Designing a minibinder against a Coleophoma cupin

The target is the Cupin 2 conserved barrel domain-containing protein from Coleophoma.

Target sequence: MPTSLPQLNVHITTDSAGTSKFTSPAPVIPPSAPPNPVFQGSYVYCTPPPLSLKNDADLVYYHTAMSKAPLPSFPAAGGSVCTVLDFPPSPEGKGGMLHRTKTLDYIFILEGELELSLDSGEKRVCRKGDIVVQRSAMHAWRNVSATEGARMATVVLGAEEAVEGGVEVGK

Starting binder: HVPESEIITVEINGKPVEFELRFKDEGETVLAYVYLIRGEPDYVGEVRVPKEELEEMVNNLPFTLMA

Folding the sequences together gives this model.
Amino acid sequence: MPTSLPQLNVHITTDSAGTSKFTSPAPVIPPSAPPNPVFQGSYVYCTPPPLSLKNDADLVYYHTAMSKAPLPSFPAAGGSVCTVLDFPPSPEGKGGMLHRTKTLDYIFILEGELELSLDSGEKRVCRKGDIVVQRSAMHAWRNVSATEGARMATVVLGAEEAVEGGVEVGK
Amino acid sequence: HVPESEIITVEINGKPVEFELRFKDEGETVLAYVYLIRGEPDYVGEVRVPKEELEEMVNNLPFTLMA
């Protein structure tokens, strides 16, 4: 359970006959987590490839994806997902498993401090205001604080291919 | 021991989602290549996991890959 993290408020705009407005009611984005999470995630938005704003195609896609919910987190090549991840305090210092996705990720540290570890053995503590561009890296995240929650926002873009180290299809 | 592959079904919001996992035994760890089945297998990523944590990794898909 993230301690002291602010409430997540999301604002989405819409078009009504050429006039920009906010969607009404305001979106409610419930967090999603496994039973014993290292983090919880909130799916803010997602888009399919190709992106079209015509006739609110992106909004329809997003609402459909959220209602069916399996997997906005795995965008197809050219698609996107925006997610906020909340990491509870980590008294034992345990992080996630090393993993990779076939994606390009823009990551913004919004609260607290999160350690990014790579399979090279390199580690960096990323702090509020830091930005990470994650190019399909084999990585793990860890909250460095035993007492404070941490938060990142991500915009995840589906790629046609992972980096060379991530492609072992058929093995 | 570690199989070559496994197809699993996970229920997310009451809907079944199929993954195919293909495994490479690395000794103390397993490299699990994850394919999301959307008609056909679609590579979405991989996880390097200690063998003793493999079952937990599988039980937590897709969240294992979200961060």

All structures here are computed, and every gain, loss or tie in binding is a prediction rather than a measurement.

1. The starting binder is our first template, the best design so far. Its Arg48, Val49 and Phe63 touch target Leu98/Met138, Met97 and Ala33/Pro34, respectively. Is p.Arg48Lys + p.Val49Leu + p.Phe63Tyr predicted to bind at least as well? Result: Yes, about equally, so the template stays. Lys48 keeps the backbone hydrogen bond to target Leu98 but leaves Met138, while Leu49 and Tyr63 retain target Met97 and Pro34. These conservative edits seem to preserve what matters.

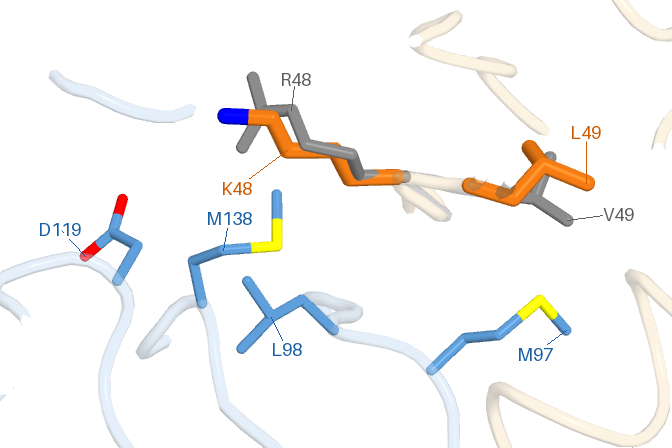
Binder edits p.Arg48Lys + p.Val49Leu beside target Met97, Leu98 and Met138, with old side chains gray, new ones orange and target residues blue. The close-ups each come from a single predicted structure, whose polar contacts are dashed; only those that persist from model to model count as bonds in the text.

2. Binder Glu46 has a backbone hydrogen bond and salt bridge with target Arg100 and lies against Met138. Binder Arg22 grazes target Val169/Gly170, and binder Arg38 has no stable contact. Does p.Arg22Ala + p.Arg38Gly + p.Glu46Asp strengthen or weaken the modelled complex? Result: Weakens it. The shorter Asp46 keeps both bonds but misses target Met138. Reach may matter, though the other edits, neither making contact, could contribute.

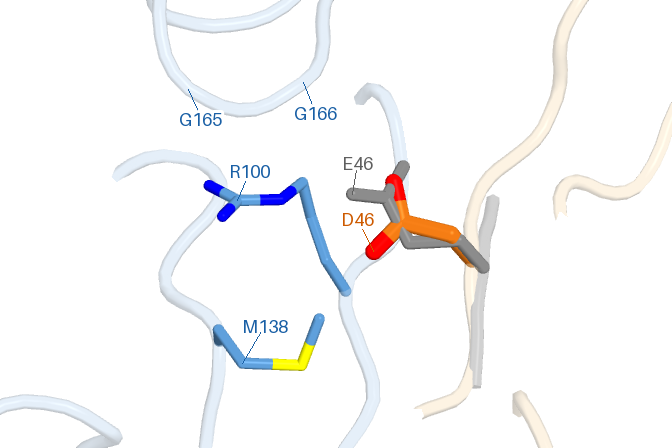
Binder p.Glu46Asp beside target Arg100 and Met138.

3. Binder Tyr33 rests on target Glu168 and binder Val47 on target Met97/His99. Briefly: p.Tyr33Arg + p.Arg38Tyr + p.Val47Gln and predicted binding? Result: Impairs it greatly. Arg33 still meets target Glu168, Tyr38 makes no lasting contact, and Gln47 keeps only target His99. Burying a polar amide at 47 may be costly, but no edit is isolated.

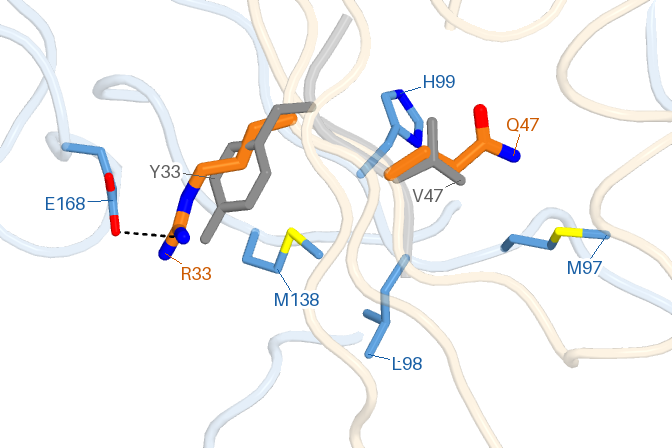
Binder p.Val47Gln + p.Tyr33Arg near target Met97, His99 and Glu168.

4. Binder Arg38 sits clear of the target, while helix residue Phe63 covers target Ala33/Pro34. Is predicted binding gained or reduced with p.Arg38Glu + p.Phe63Tyr? Result: Neither, so the template stays. Glu38 remains free and Tyr63 keeps target Pro34, suggesting that both the charge reversal and the added hydroxyl are tolerated.

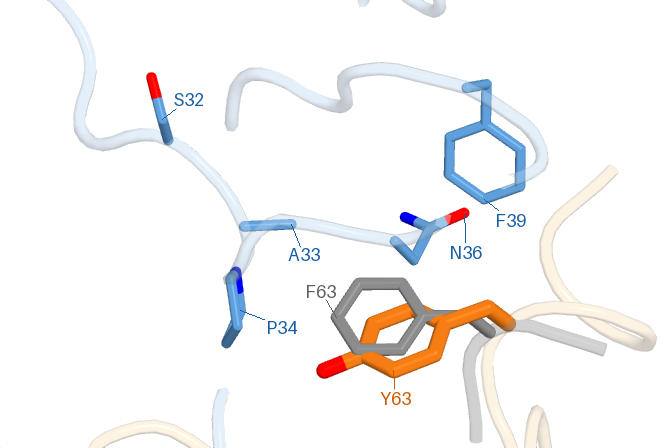
Binder p.Phe63Tyr beside target Ala33 and Pro34.

5. Binder Met66 nestles against target Phe39/Tyr43, while binder Arg22 and Tyr33 lie by the target's C-terminal tail. Is p.Arg22Phe + p.Tyr33Phe + p.Met66Lys expected to hold its own against the template? Result: No, it falls far short. Phe22 loses touch, Phe33 spreads along the tail, and Lys66 keeps both aromatic partners, adding a hydrogen bond to target Tyr43. The contacts do not explain the drop, though burying lysine's charge might.

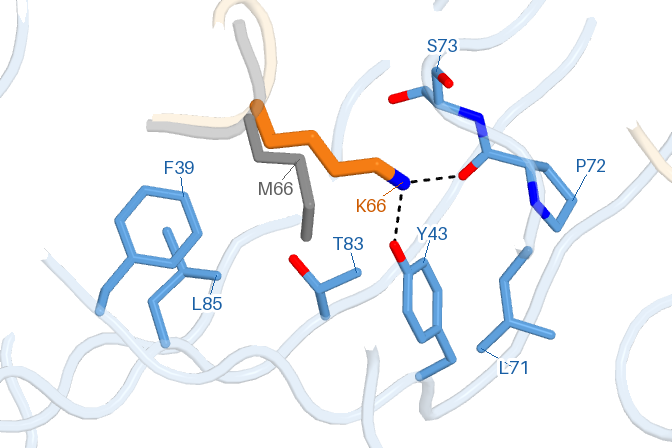
Binder p.Met66Lys beside target Phe39 and Tyr43.

6. Binder Val47 contacts target Met97/His99, and binder Glu53 only brushes that methionine. Does p.Val47Ala + p.Glu53Ala strengthen or weaken the computed complex? Result: Does neither, and the template stays. Ala53 still brushes target Met97, while Ala47 keeps only His99, as Gln47 did. Losing the methionine contact therefore seems insufficient to explain variant 3.

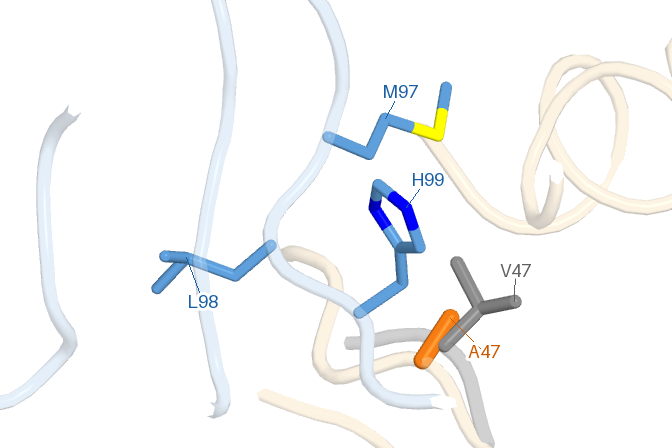
Binder p.Val47Ala beside target Met97 and His99.

7. Binder Asp42 forms a salt bridge with target Lys102, and binder Leu65 fits against target Phe74, His99 and Thr101. Briefly: p.Asp42Leu + p.Leu65Asn and modelled binding? Result: Impairs it. The bridge disappears, Asn65 leaves all three partners, and the binder shifts. Either the lost charge pair or the lost hydrophobic packing could be responsible.

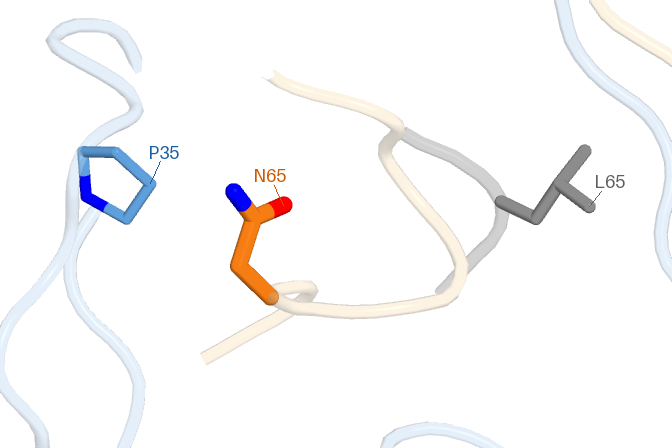
Binder p.Leu65Asn with target Pro35, the old binder laid onto the new pose.

8. Binder Gly45, in the edge strand, lightly touches target Arg100/Thr101, as binder Glu53 does target Met97. Is computed binding gained or reduced with p.Gly45Trp + p.Glu53Asp? Result: Reduced. Asp53 loses contact. Trp45 reaches target Phe74/Thr101, but binder Phe19 and Val44 lose that phenylalanine and binder Asp42 loses its salt bridge. The large ring probably crowds its neighbours.

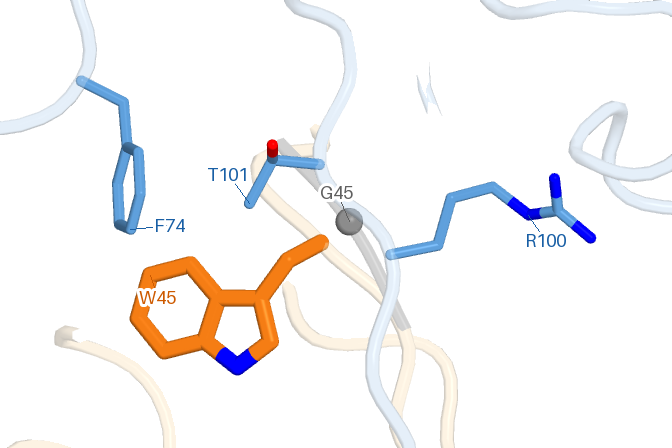
Binder p.Gly45Trp among target Phe74, Arg100 and Thr101.

9. Following the packed Leu65 and Met66, the binder's terminal Ala67 touches target Phe39/Phe87 and hydrogen-bonds through its backbone to target His139/Trp141. Is p.Leu65Ser + p.Met66Ile + p.Ala67Met predicted to bind at least as well as the template? Result: No, it falls short. Ser65 and Ile66 scarcely meet the target. Met67 bonds to target His99/His139 but loses Phe39, Phe87 and Trp141. The binder's tip apparently no longer fits its aromatic pocket.

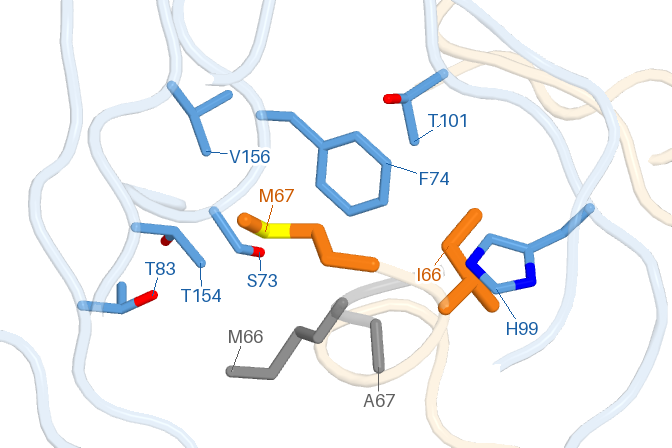
Binder p.Ala67Met + p.Met66Ile near target Phe74, His99 and Thr101.

10. Binder Glu46 pairs with target Arg100, while binder Leu31 and Glu53 skim target Met138 and Met97, respectively. Does p.Leu31Glu + p.Glu46Gly + p.Glu53Pro strengthen or weaken the predicted complex? Result: Weakens it sharply. Gly46 keeps only the backbone bond, Glu31 makes glancing contacts, and Pro53 makes none. The missing salt bridge is a plausible cause, though glycine and proline may also disturb the fold.

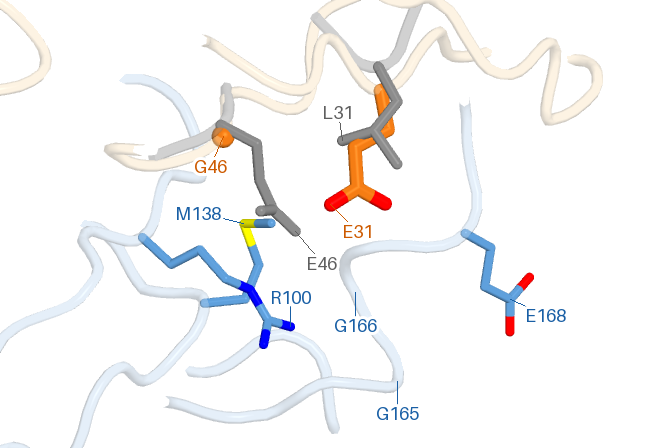
Binder p.Glu46Gly + p.Leu31Glu near target Arg100 and Met138.

11. Binder Pro62 sits on target Leu71/Phe74, and binder Leu36 has no firm target contact. Briefly: p.Leu36Asn + p.Pro62Lys and expected binding? Result: Impairs it. Lys62 abandons both partners and merely grazes target Ser73. A compact nonpolar ring likely suits this greasy patch better, although Asn36, also out of contact, could unsettle the binder's core.

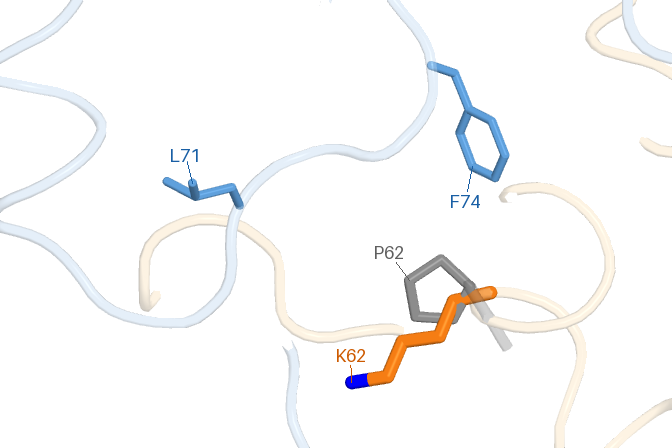
Binder p.Pro62Lys beside target Leu71 and Phe74.

12. Binder loop residue Val49 leans on target Met97, while helix residue Thr64 just reaches target Met97/His99. Is predicted binding gained or reduced with p.Val49Pro + p.Thr64Ile? Result: Gained, and this variant becomes the template. Pro49 keeps its contact, while Ile64 packs against both target residues and adds a backbone hydrogen bond to His99. Fuller nonpolar packing probably helps, and proline may stiffen the loop.

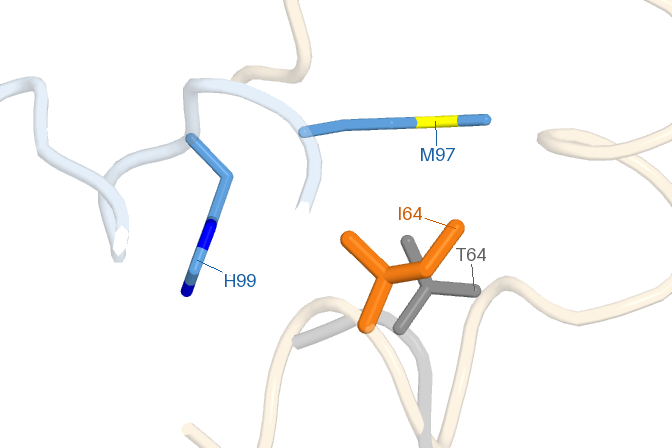
Binder p.Thr64Ile beside target Met97 and His99.

13. In this template, binder Met57, Phe63 and Leu65 touch target Met97, Leu71 and Phe74/Thr101, respectively. Is p.Met57Ile + p.Phe63Gln + p.Leu65Asp expected to bind at least as well? Result: No, it falls far short. The model cannot place the binder reliably, so new contacts are unknown. Making the helix's hydrophobic face polar is a likely cause, consistent with Asn65 and Ser65.

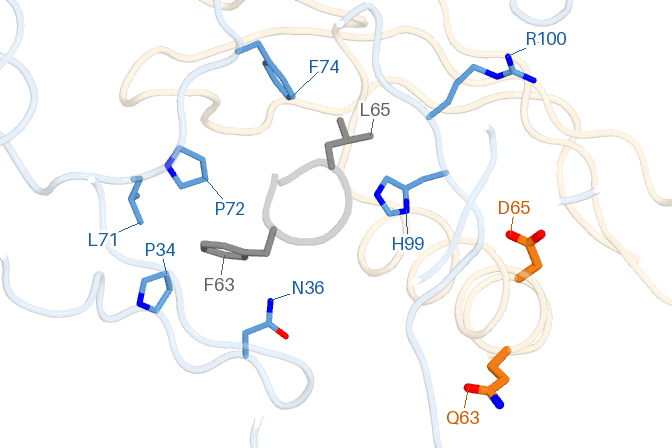
Binder p.Leu65Asp + p.Phe63Gln laid onto the template's pose, near target Leu71, Phe74 and His99.

14. Binder Ile64 covers target Met97/His99, and binder Leu31 grazes target Met138. Does p.Leu31Ile + p.Ile64Asn strengthen or weaken the modelled complex? Result: Weakens it. Asn64 keeps the backbone bond but loses the packing, Ile31 loses touch, and the binder shifts. This supports a nonpolar side chain at 64, without isolating it.

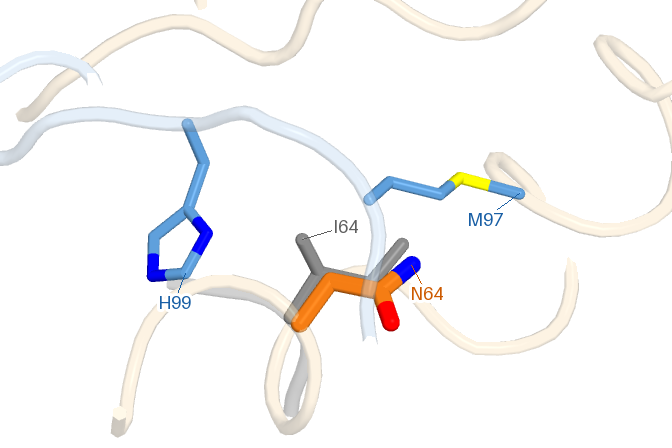
Binder p.Ile64Asn beside target Met97 and His99.

15. Binder Lys15 lies near the like-charged target Lys68, binder Tyr35 skims target Glu168/Val169, and binder Val44 shares a backbone hydrogen bond with target Lys102. Briefly: p.Lys15Val + p.Tyr35Phe + p.Val44Ile and predicted binding? Result: Improves it, giving a new template. Val15 settles on target Ala69, Phe35 still skims target Val169, and Ile44 keeps its bond while reaching target Phe74. Less repulsion and more packing may both contribute.

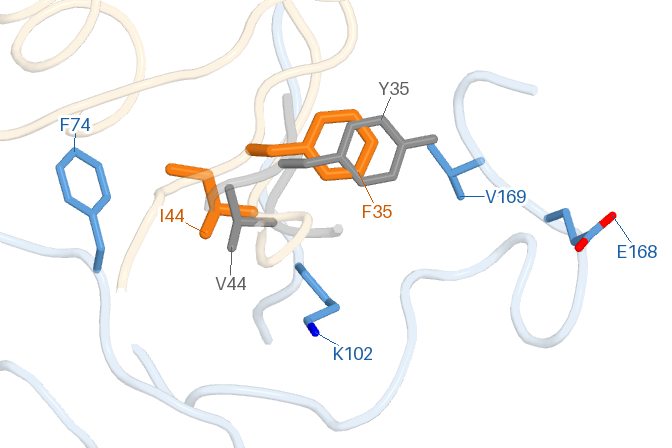
Binder p.Val44Ile + p.Tyr35Phe near target Phe74, Lys102 and Val169.

16. Binder Ala67 occupies the aromatic pocket, binder Glu56 rests on target Met97, and binder Leu36 brushes target Phe74. Is computed binding gained or reduced with p.Leu36Met + p.Glu56Ser + p.Ala67Lys? Result: Greatly reduced. Met36 and Ser56 lose contact, and the binder shifts. Lys67 meets target Leu85 but gives up Phe39, Phe87 and the bonds to His139/Trp141. As with Met67, a long side chain seems to dislodge the tip.

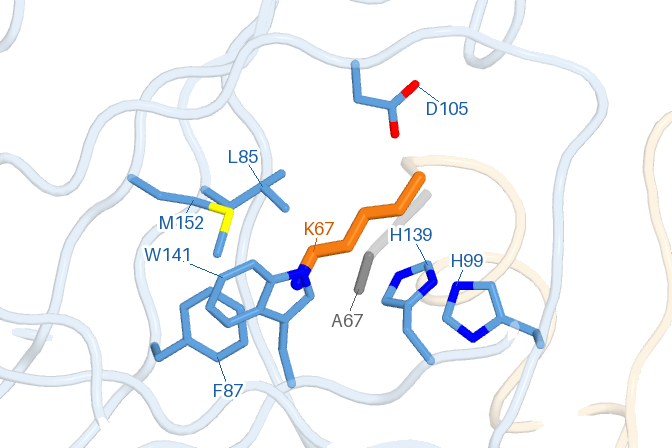
Binder p.Ala67Lys among target Leu85, Phe87, His139 and Trp141.

The best design is variant 15, carrying p.Lys15Val + p.Tyr35Phe + p.Val44Ile + p.Val49Pro + p.Thr64Ile. It is predicted to bind far better than the starting binder, with a confidently modelled interface.

Final binder: HVPESEIITVEINGVPVEFELRFKDEGETVLAYVFLIRGEPDYIGEVRPPKEELEEMVNNLPFILMA

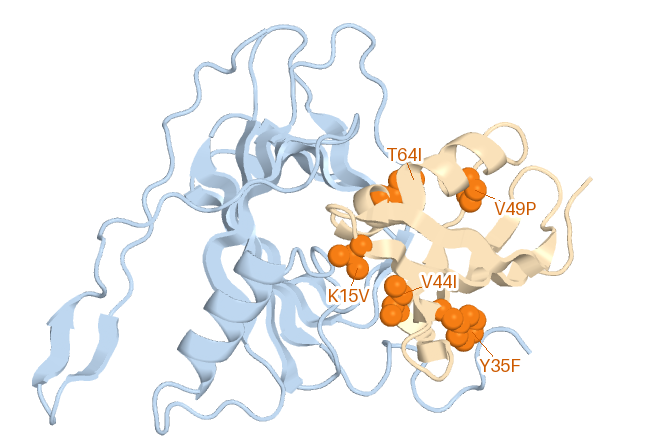
The final complex, with the target pale blue, the binder pale orange and side chains changed from the start as orange spheres.

What does this target want? Edits came in groups, so single-position preferences are inferences. The predictions favor a binder strand whose backbone pairs with target Leu98, Arg100 and Lys102. Along it, they favor Asp42 and Glu46 facing the two positive charges, Ile44 reaching target Phe74, glycine at 45 and a small nonpolar residue at 47.

They also favor a hydrophobic helix end: binder Pro62 and Leu65 on target Phe74, an aromatic ring at 63, Ile64 on target Met97/His99, and Met66 on target Phe39/Tyr43. A small terminal Ala67 lets the backbone reach target His139/Trp141. Binder Pro49 and an uncharged residue at 15 accompany the predicted gains.

The predictions argue against polar or charged side chains at binder positions 62–66, apart from tyrosine at 63, against bulk at 45 or 67, and against shortening Glu46.